# Swapping residues in an antibody against an F420-dependent oxidoreductase

The target is a TIGR03618 family F420-dependent PPOX class oxidoreductase from an Actinomycetes bacterium: MSVMSSTNEKFLAILQGPYTGVLTTLFADGSPQSTPVWFLLDGDDVLFSTTAGAQKLRNIMGDGRATFAVYDPADDMSYVEVRGAIKISEDPTADTRDRIVQKHGYVDGSAFDAQGTQRFTLRLTPTKIIGR

The starting binder is an antibody Fv: VH: QVQLQESGPGLVKPSETLSLTCAVSGYSIIRNDYLGWIRQPPGKGLEWIGSIQGSGSTFYNPSLKSRVTISVDTSKNQFSLKLSSVTAADTAVYYCAGQGKDLGELENWGQGTLVTVSS VL: QSVLTQPPSVSAAPGQKVTISCSGSSSTMGAFVTSWYQQLPGTAPKRLIYDDNKRASGIPDRFSGSKSGTSATLGITGLQTGDEADYYCGTFDMSKGRVFGGGTKLEIK

Here is the predicted structure of the unmutated complex.
Amino acid sequence: MSVMSSTNEKFLAILQGPYTGVLTTLFADGSPQSTPVWFLLDGDDVLFSTTAGAQKLRNIMGDGRATFAVYDPADDMSYVEVRGAIKISEDPTADTRDRIVQKHGYVDGSAFDAQGTQRFTLRLTPTKIIGR
Amino acid sequence: QVQLQESGPGLVKPSETLSLTCAVSGYSIIRNDYLGWIRQPPGKGLEWIGSIQGSGSTFYNPSLKSRVTISVDTSKNQFSLKLSSVTAADTAVYYCAGQGKDLGELENWGQGTLVTVSS
Amino acid sequence: QSVLTQPPSVSAAPGQKVTISCSGSSSTMGAFVTSWYQQLPGTAPKRLIYDDNKRASGIPDRFSGSKSGTSATLGITGLQTGDEADYYCGTFDMSKGRVFGGGTKLEIK
């Protein structure tokens, strides 16, 4: 039984919304880096898309622990935090990028990248989901 | 339904260029498709050579990059491999492969074609 | 030498189970997902497992994948003579691209 499948439906609604959240990853010395990100709920996991040069990718290569926080801007006292670990996969067709930007109303995901950009999928598998 | 099939000469002389074509059927190559070449020397393991997107963007194994050219011809629904300056170490079964519908890598493979480098 | 290390061979009887290991570095196996491929004699590889533990389409549930730290494991239960094949793990390396283990030959005795 996954952590996501047992979470309450209010939290799921926030995770399905077209919102911007914050992903926190760890530098080699354990200090945190937080950046705004778009995301996609995919089954039991939360997906993000990044490029080969991104600091968050380097952080995760050294330590996969991460947290992701997001709220509905119309109700900023309601939020969800997902804690877990990230695994990286190659995304050579940029499918994760395209699915994420489509959630935000964009038709052509290739407009976000220069030619030859190498995309990776970050898959956050939750160990705990909390919120209010 | 998607099928990939390699073709090209089975025998190549040392120092010459190995040239293979992969024909794609059941599917038309589009801009974001991802297509690759993998080889396997007889009795040995798999080695990724490189990949190409339908747009023409290429990604090469750094150990081979100086000798490899991969190209795509969308009008013929084909992509190709050229490996220059071959030696006996380049003798292998050469596979073409592509990414399928699901998120992931190397779902569809061709049958493979043996290329022997010999005088 | 392969970036990813697999035992050269394993053997088991029909109906038994077997595991095949694949180990790498923290920057490969530790950070990136692992796939597993089956190569029957004289055929092209076929993907069995992706994203560490997900079965590819059409793969029976007697095939399973798992990962702990920098070591991945392919499990096969209810072994059949048709499972006799070479098995490869694969992952991604930022400096080398796609990388494969050296392969494990499964013999059914």

In the starting complex, VL meets the target's strand residues Lys87 to Glu90, Phe120 and Arg123, along with Met61 in a helix. VH reaches the target's loop residues Pro92, Gln115 and Gln118, and helical Asp95.

All structures and binding effects here come from computation rather than measurement. Binder residues are labelled VH or VL, and numbering runs sequentially along each chain, without an antibody scheme. Each design is built from, and compared with, the best so far: the incumbent.

## VH p.Tyr34Trp

VH Tyr34, in CDR-H1, rests against target Pro92. Swapping it for tryptophan brings a large predicted loss, so tyrosine stays. No reliable pose emerges, and the larger ring may simply lack room.

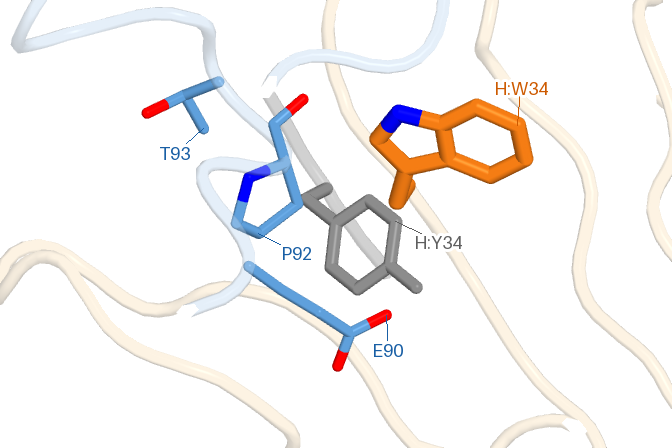
VH p.Tyr34Trp, with the old side chain gray, the new one orange, and target Glu90, Pro92 and Thr93 blue. Throughout, dashed lines are the polar contacts of just the one model drawn; some don't hold up in repeat predictions, and the text doesn't count them.

## VL p.Phe32Tyr

VL Phe32, in CDR-L1, nestles among target Met61, Ile88 and Phe120. The tyrosine design scores far below the incumbent and is dropped. Its placement is uncertain, but a hydroxyl probably suits these nonpolar neighbours poorly: burying one is costly without a hydrogen-bond partner.

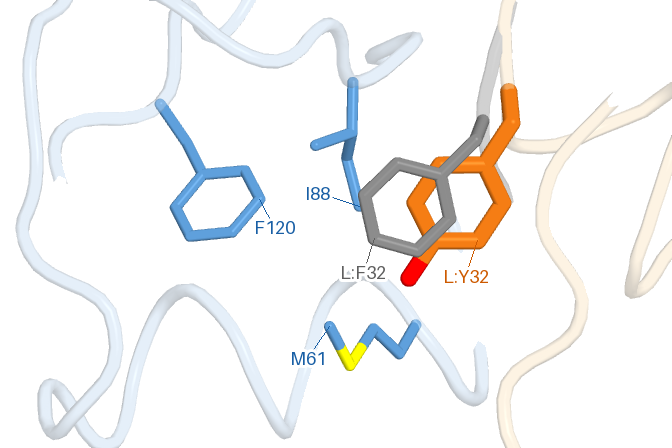
VL p.Phe32Tyr beside target Met61, Ile88 and Phe120.

## VH p.Gln99Trp

VH Gln99, in CDR-H3, only grazes target Pro92 and Thr93. With tryptophan, the design is expected to be a stronger binder and becomes the incumbent.

The new ring packs against target Pro92, a plausible source of the gain, since aromatic faces pair well with proline. Elsewhere, VL Met94 picks up target Leu57, while VL Val33 loses its packing with target Ile88 and VL Asp51 its salt bridge to target Arg123.

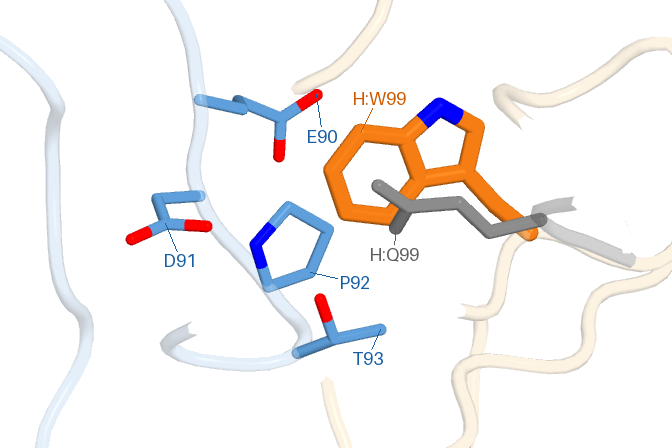
VH p.Gln99Trp beside target Glu90, Asp91, Pro92 and Thr93.

## VH p.Asn32Thr and VH p.Ser55Met

VH Asn32 in CDR-H1 hydrogen-bonds to target Asp98, and VH Ser55 in CDR-H2 brushes target Gln115. Together the swaps give a predicted loss, and neither is kept. The threonine just reaches target Thr93, and the methionine finds no lasting partner. The missing hydrogen bond may matter, though the swaps cannot be judged separately.

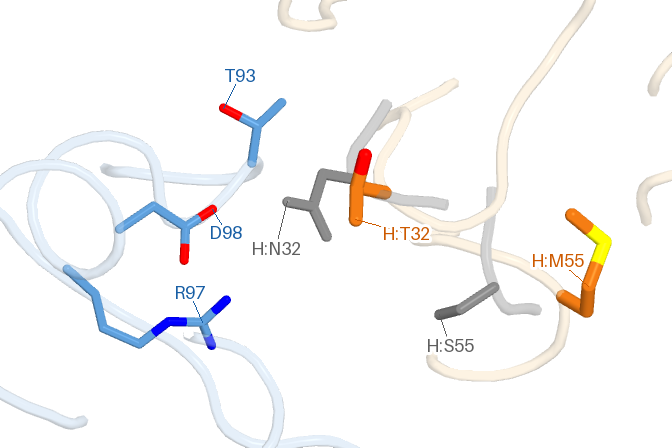
VH p.Asn32Thr and VH p.Ser55Met, with target Thr93, Arg97 and Asp98.

## VL p.Phe92Ala

VL Phe92, in CDR-L3, lies against target Glu90 and Phe120. Alanine is expected to make a much weaker binder, so the incumbent stands. The small side chain still meets target Glu90 but no longer Phe120, suggesting that the contact between aromatic rings is valuable.

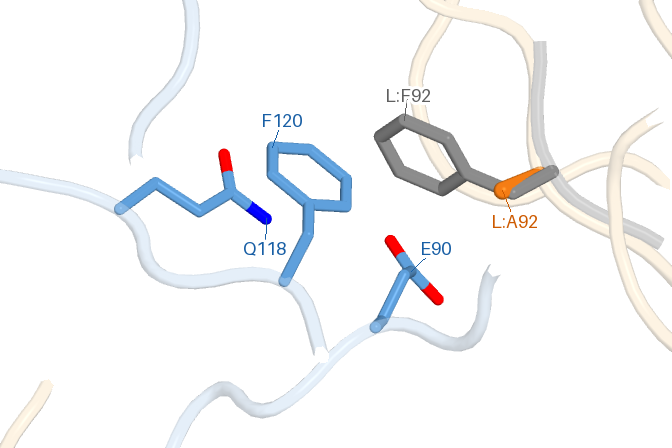
VL p.Phe92Ala near target Glu90, Gln118 and Phe120.

## VL p.Ser26Leu

VL Ser26, in CDR-L1, makes glancing contact with target Met61. The leucine design scores about level with the incumbent and is not adopted. Leucine does pack against target Gly62, but that contact apparently adds little.

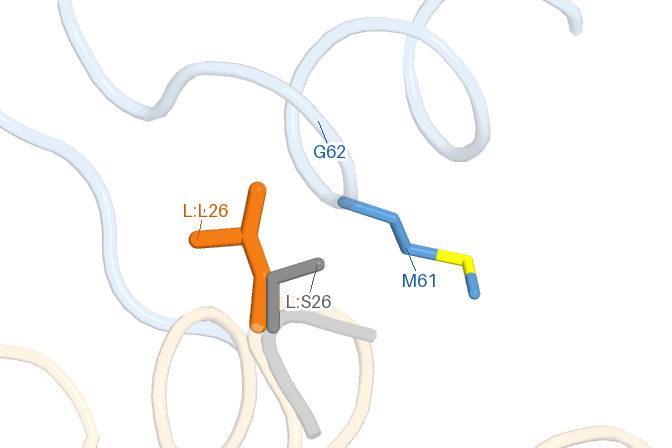
VL p.Ser26Leu near target Met61 and Gly62.

## VL p.Met94Ile

VL Met94, in CDR-L3, touches target Ala52, Leu57, Met61 and Phe120. Predicted binding hardly changes with isoleucine, and methionine remains. The branched side chain keeps target Met61 and Phe120, which may be the contacts that matter most here. VL Lys67 also ends up near the like-charged target Lys87.

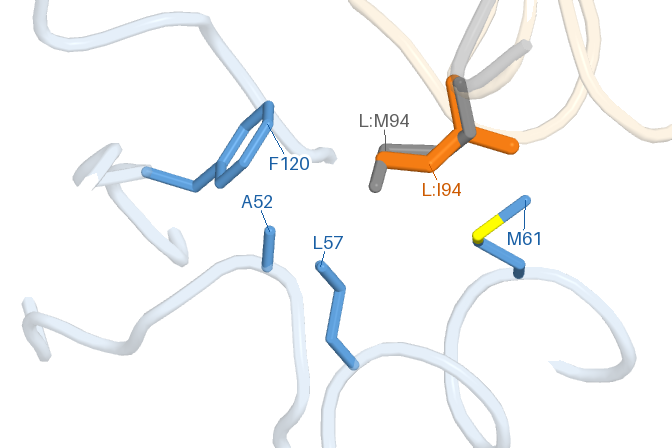
VL p.Met94Ile with target Ala52, Leu57, Met61 and Phe120.

## VH p.Tyr34Asp

VH Tyr34, still against target Pro92, now becomes aspartate. This design scores above the incumbent and replaces it, carrying VH Trp99 along.

Aspartate preserves the proline contact, and VH Lys101 gains a salt bridge to target Asp98. Given the earlier loss with tryptophan here, a smaller residue may let the neighbouring loops settle better, although charge could also contribute.

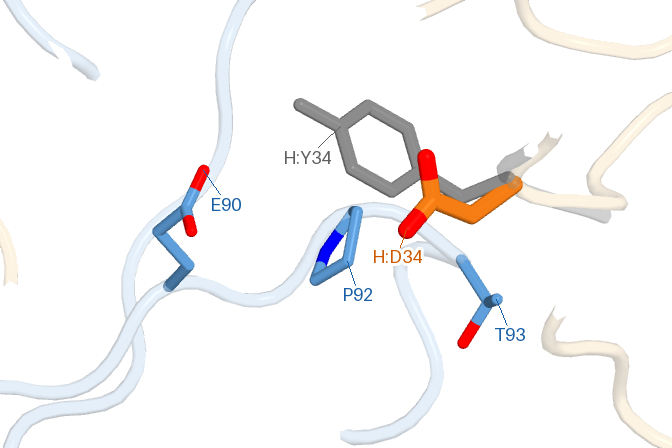
VH p.Tyr34Asp beside target Glu90, Pro92 and Thr93.

## VH p.Trp99Gln and VL p.Val33Thr

In this incumbent, VH Trp99 lightly touches target Thr93. VL Val33, in CDR-L1, packs against target Ile88 and Ser89 and shares a backbone hydrogen bond with Ile88. The paired swaps produce a predicted loss and are discarded.

Glutamine also skims target Thr93, and VH Asn32 gains a hydrogen bond to target Asp98. Threonine keeps the backbone bond and target Ser89 but loses the Ile88 packing. Either that loss or the reversal of an earlier gain could be responsible.

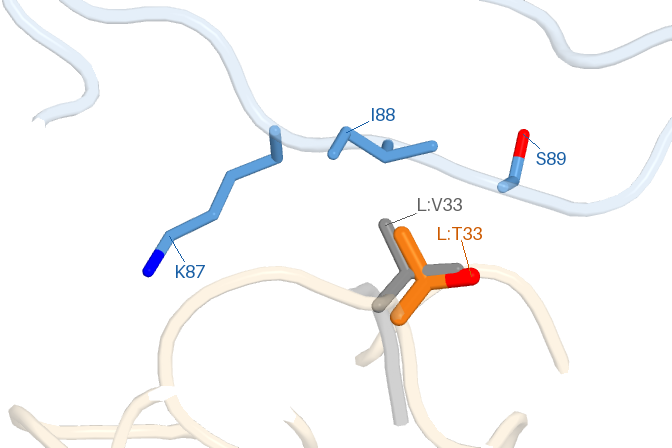
VL p.Val33Thr alongside target Lys87, Ile88 and Ser89.

## VL p.Phe32Tyr in a different background

VL Phe32 still contacts target Met61, Ile88 and Phe120 when tyrosine is tried alongside VH Asp34 and Trp99. Again the predicted loss is large, and phenylalanine stays. The pose is again unreliable, and the repeat supports the idea that this patch disfavours a hydroxyl.

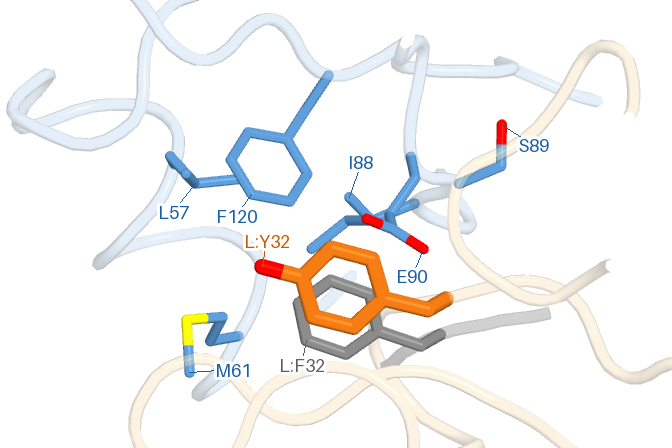
VL p.Phe32Tyr laid onto the earlier design's pose, with target residues including Met61, Ile88 and Phe120.

## VH p.Trp99Arg and VL p.Ala31Asn

VH Trp99 grazes target Thr93, while VL Ala31 in CDR-L1 touches target Met61 and bonds backbone to backbone with target Ile88. The design scores far below the incumbent and is set aside.

Arginine makes no stable contact, and asparagine keeps target Met61 but loses the backbone bond. VL Met94 gains target Ala52, yet other links vanish: VH Lys101 to target Asp98, VL Gly30 to target Lys87, and VL Phe32 to target Met61. CDR-L1 appears unseated, though either swap could contribute.

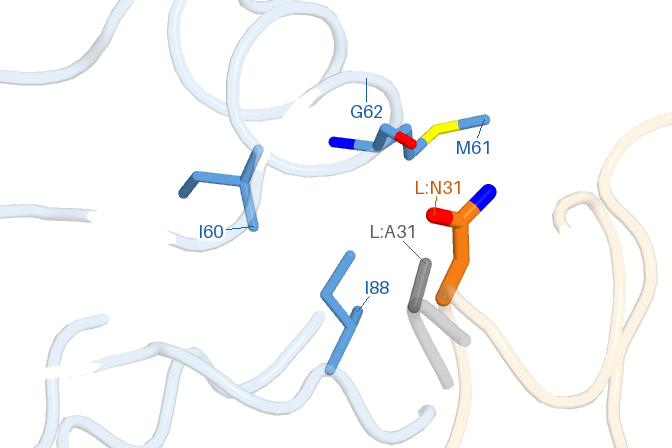
VL p.Ala31Asn near target Ile60, Met61, Gly62 and Ile88.

## VL p.Val33Asp and VL p.Asp52Tyr

VL Val33 lies along target Ile88 and Ser89, and VL Asp52 in CDR-L2 scarcely reaches target Lys87. A much weaker binder is expected from these swaps, so the incumbent holds. With no dependable pose, contacts cannot explain the result. Placing a charge beside isoleucine and removing an acid near lysine are both plausible costs.

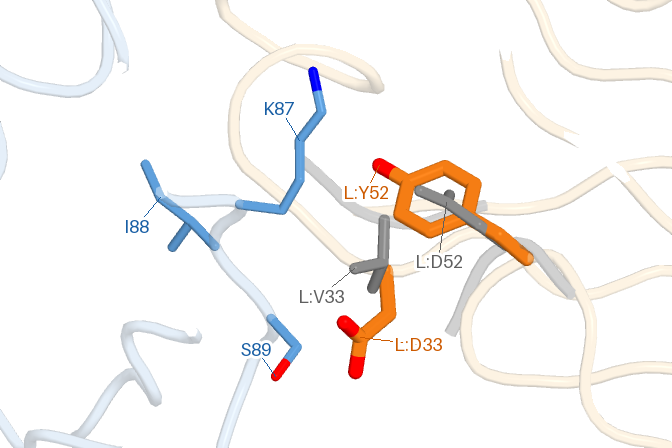
VL p.Val33Asp and VL p.Asp52Tyr laid onto the earlier design's pose, with target Lys87, Ile88 and Ser89.

## VH p.Arg31Lys and VL p.Gly30Arg

VH Arg31 in CDR-H1 brushes target Ser110 and Gln115, and the backbone of VL Gly30 in CDR-L1 hydrogen-bonds to target Lys87. The result is a predicted gain, and both swaps join the incumbent.

VH Lys31 forms a salt bridge with target Asp108 and a hydrogen bond with target Ser110. VL Arg30 bonds to the backbone of target Ile60 and Met61, whose carbonyls suit arginine's donor groups. VL Asp52 also gains a salt bridge to target Lys87. These polar contacts probably help, but neither swap can take sole credit.

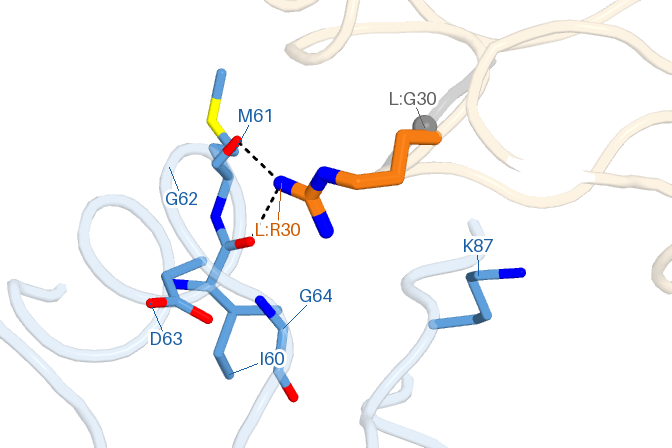
VL p.Gly30Arg with target Ile60 through Gly64 and Lys87.

## VL p.Phe32His and VL p.Phe92Tyr

Both VL phenylalanines touch target Phe120, with VL Phe32 also meeting target Met61 and Ile88, and VL Phe92 meeting target Glu90. This design scores far below the incumbent and goes no further. It cannot be placed with confidence. Added polarity probably disrupts the nonpolar cluster, although the effect of VL Tyr92 alone is unknown.

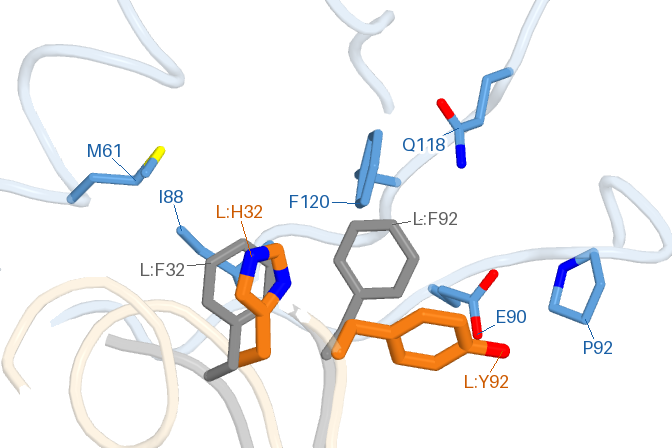
VL p.Phe32His and VL p.Phe92Tyr laid onto the earlier design's pose, with target residues including Met61, Ile88, Glu90 and Phe120.

## VH p.Glu105Pro and VH p.Leu106Gly

Neither VH Glu105 nor VH Leu106, both in CDR-H3, consistently touches the target. Predicted binding is essentially unchanged, and the incumbent is retained. The replacements make no lasting contact either, and VH Trp99 loses its packing against target Pro92 at no evident net cost.

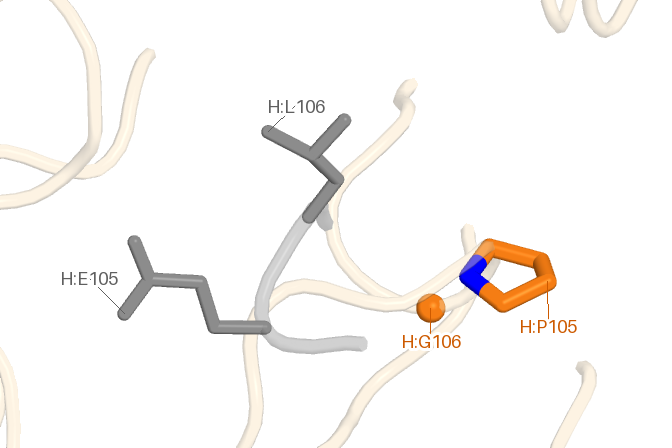
VH p.Glu105Pro and VH p.Leu106Gly, with the old binder laid onto the new pose and no target residue close enough to draw.

## VL p.Ala31Gly and VL p.Met94Ile

VL Ala31 touches target Met61 and bonds to the backbone of target Ile88, while VL Met94 contacts target Leu57, Met61 and Phe120. Swapping both causes a large predicted loss, and the pair is rejected.

Glycine keeps only the backbone bond, isoleucine keeps only target Met61, and VL Arg30 loses its bonds to target Ile60 and Met61. Because isoleucine alone was neutral in an earlier incumbent, suspicion falls on glycine's missing methyl and added flexibility, or on the combination.

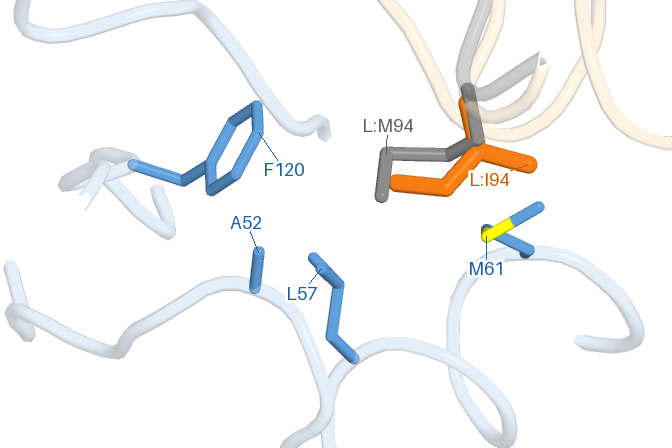
VL p.Met94Ile beside target Ala52, Leu57, Met61 and Phe120.

## The final design

The best design carries VH p.Arg31Lys, VH p.Tyr34Asp, VH p.Gln99Trp and VL p.Gly30Arg. Its interface is confidently modelled, and it is expected to be a much stronger binder than the starting Fv.

Its sequence is: VH: QVQLQESGPGLVKPSETLSLTCAVSGYSIIKNDDLGWIRQPPGKGLEWIGSIQGSGSTFYNPSLKSRVTISVDTSKNQFSLKLSSVTAADTAVYYCAGWGKDLGELENWGQGTLVTVSS VL: QSVLTQPPSVSAAPGQKVTISCSGSSSTMRAFVTSWYQQLPGTAPKRLIYDDNKRASGIPDRFSGSKSGTSATLGITGLQTGDEADYYCGTFDMSKGRVFGGGTKLEIK

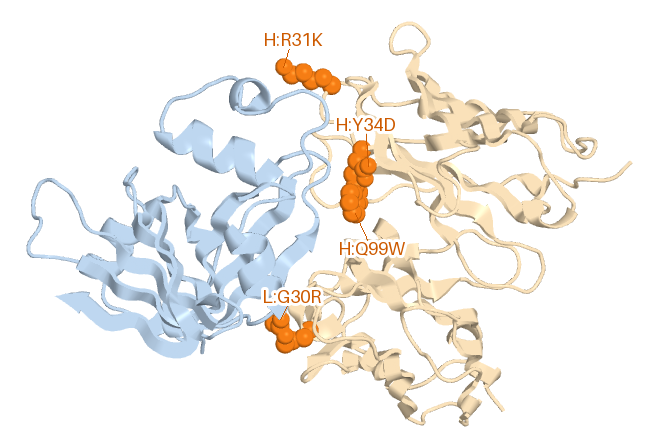
The whole final complex, with the target pale blue, the binder pale orange, and side chains that differ from the start as orange spheres.

## What this target wants from a binder

The predictions favor a nonpolar core against target Met61, Ile88 and Phe120: phenylalanine at VL 32 and 92, supported by methionine at VL 94, where isoleucine alone is tolerated. They also favor keeping VL Ala31 and Val33, whose backbones pair with target Ile88, though both were changed only in double swaps.

Around target Pro92, the modelled preference is for a small aspartate at VH 34 and tryptophan at VH 99. The favored polar contacts pair VH Lys31 with target Asp108, VH Lys101 with target Asp95 and Asp98, VL Asp52 with target Lys87, VL Arg98 with target Glu90, and VL Arg30 with the target backbone at Ile60 and Met61.

The predictions argue against a polar ring at VL 32, removing the ring at VL 92, extra bulk at VH 34, and changes that loosen CDR-L1 from the target's strand and helix.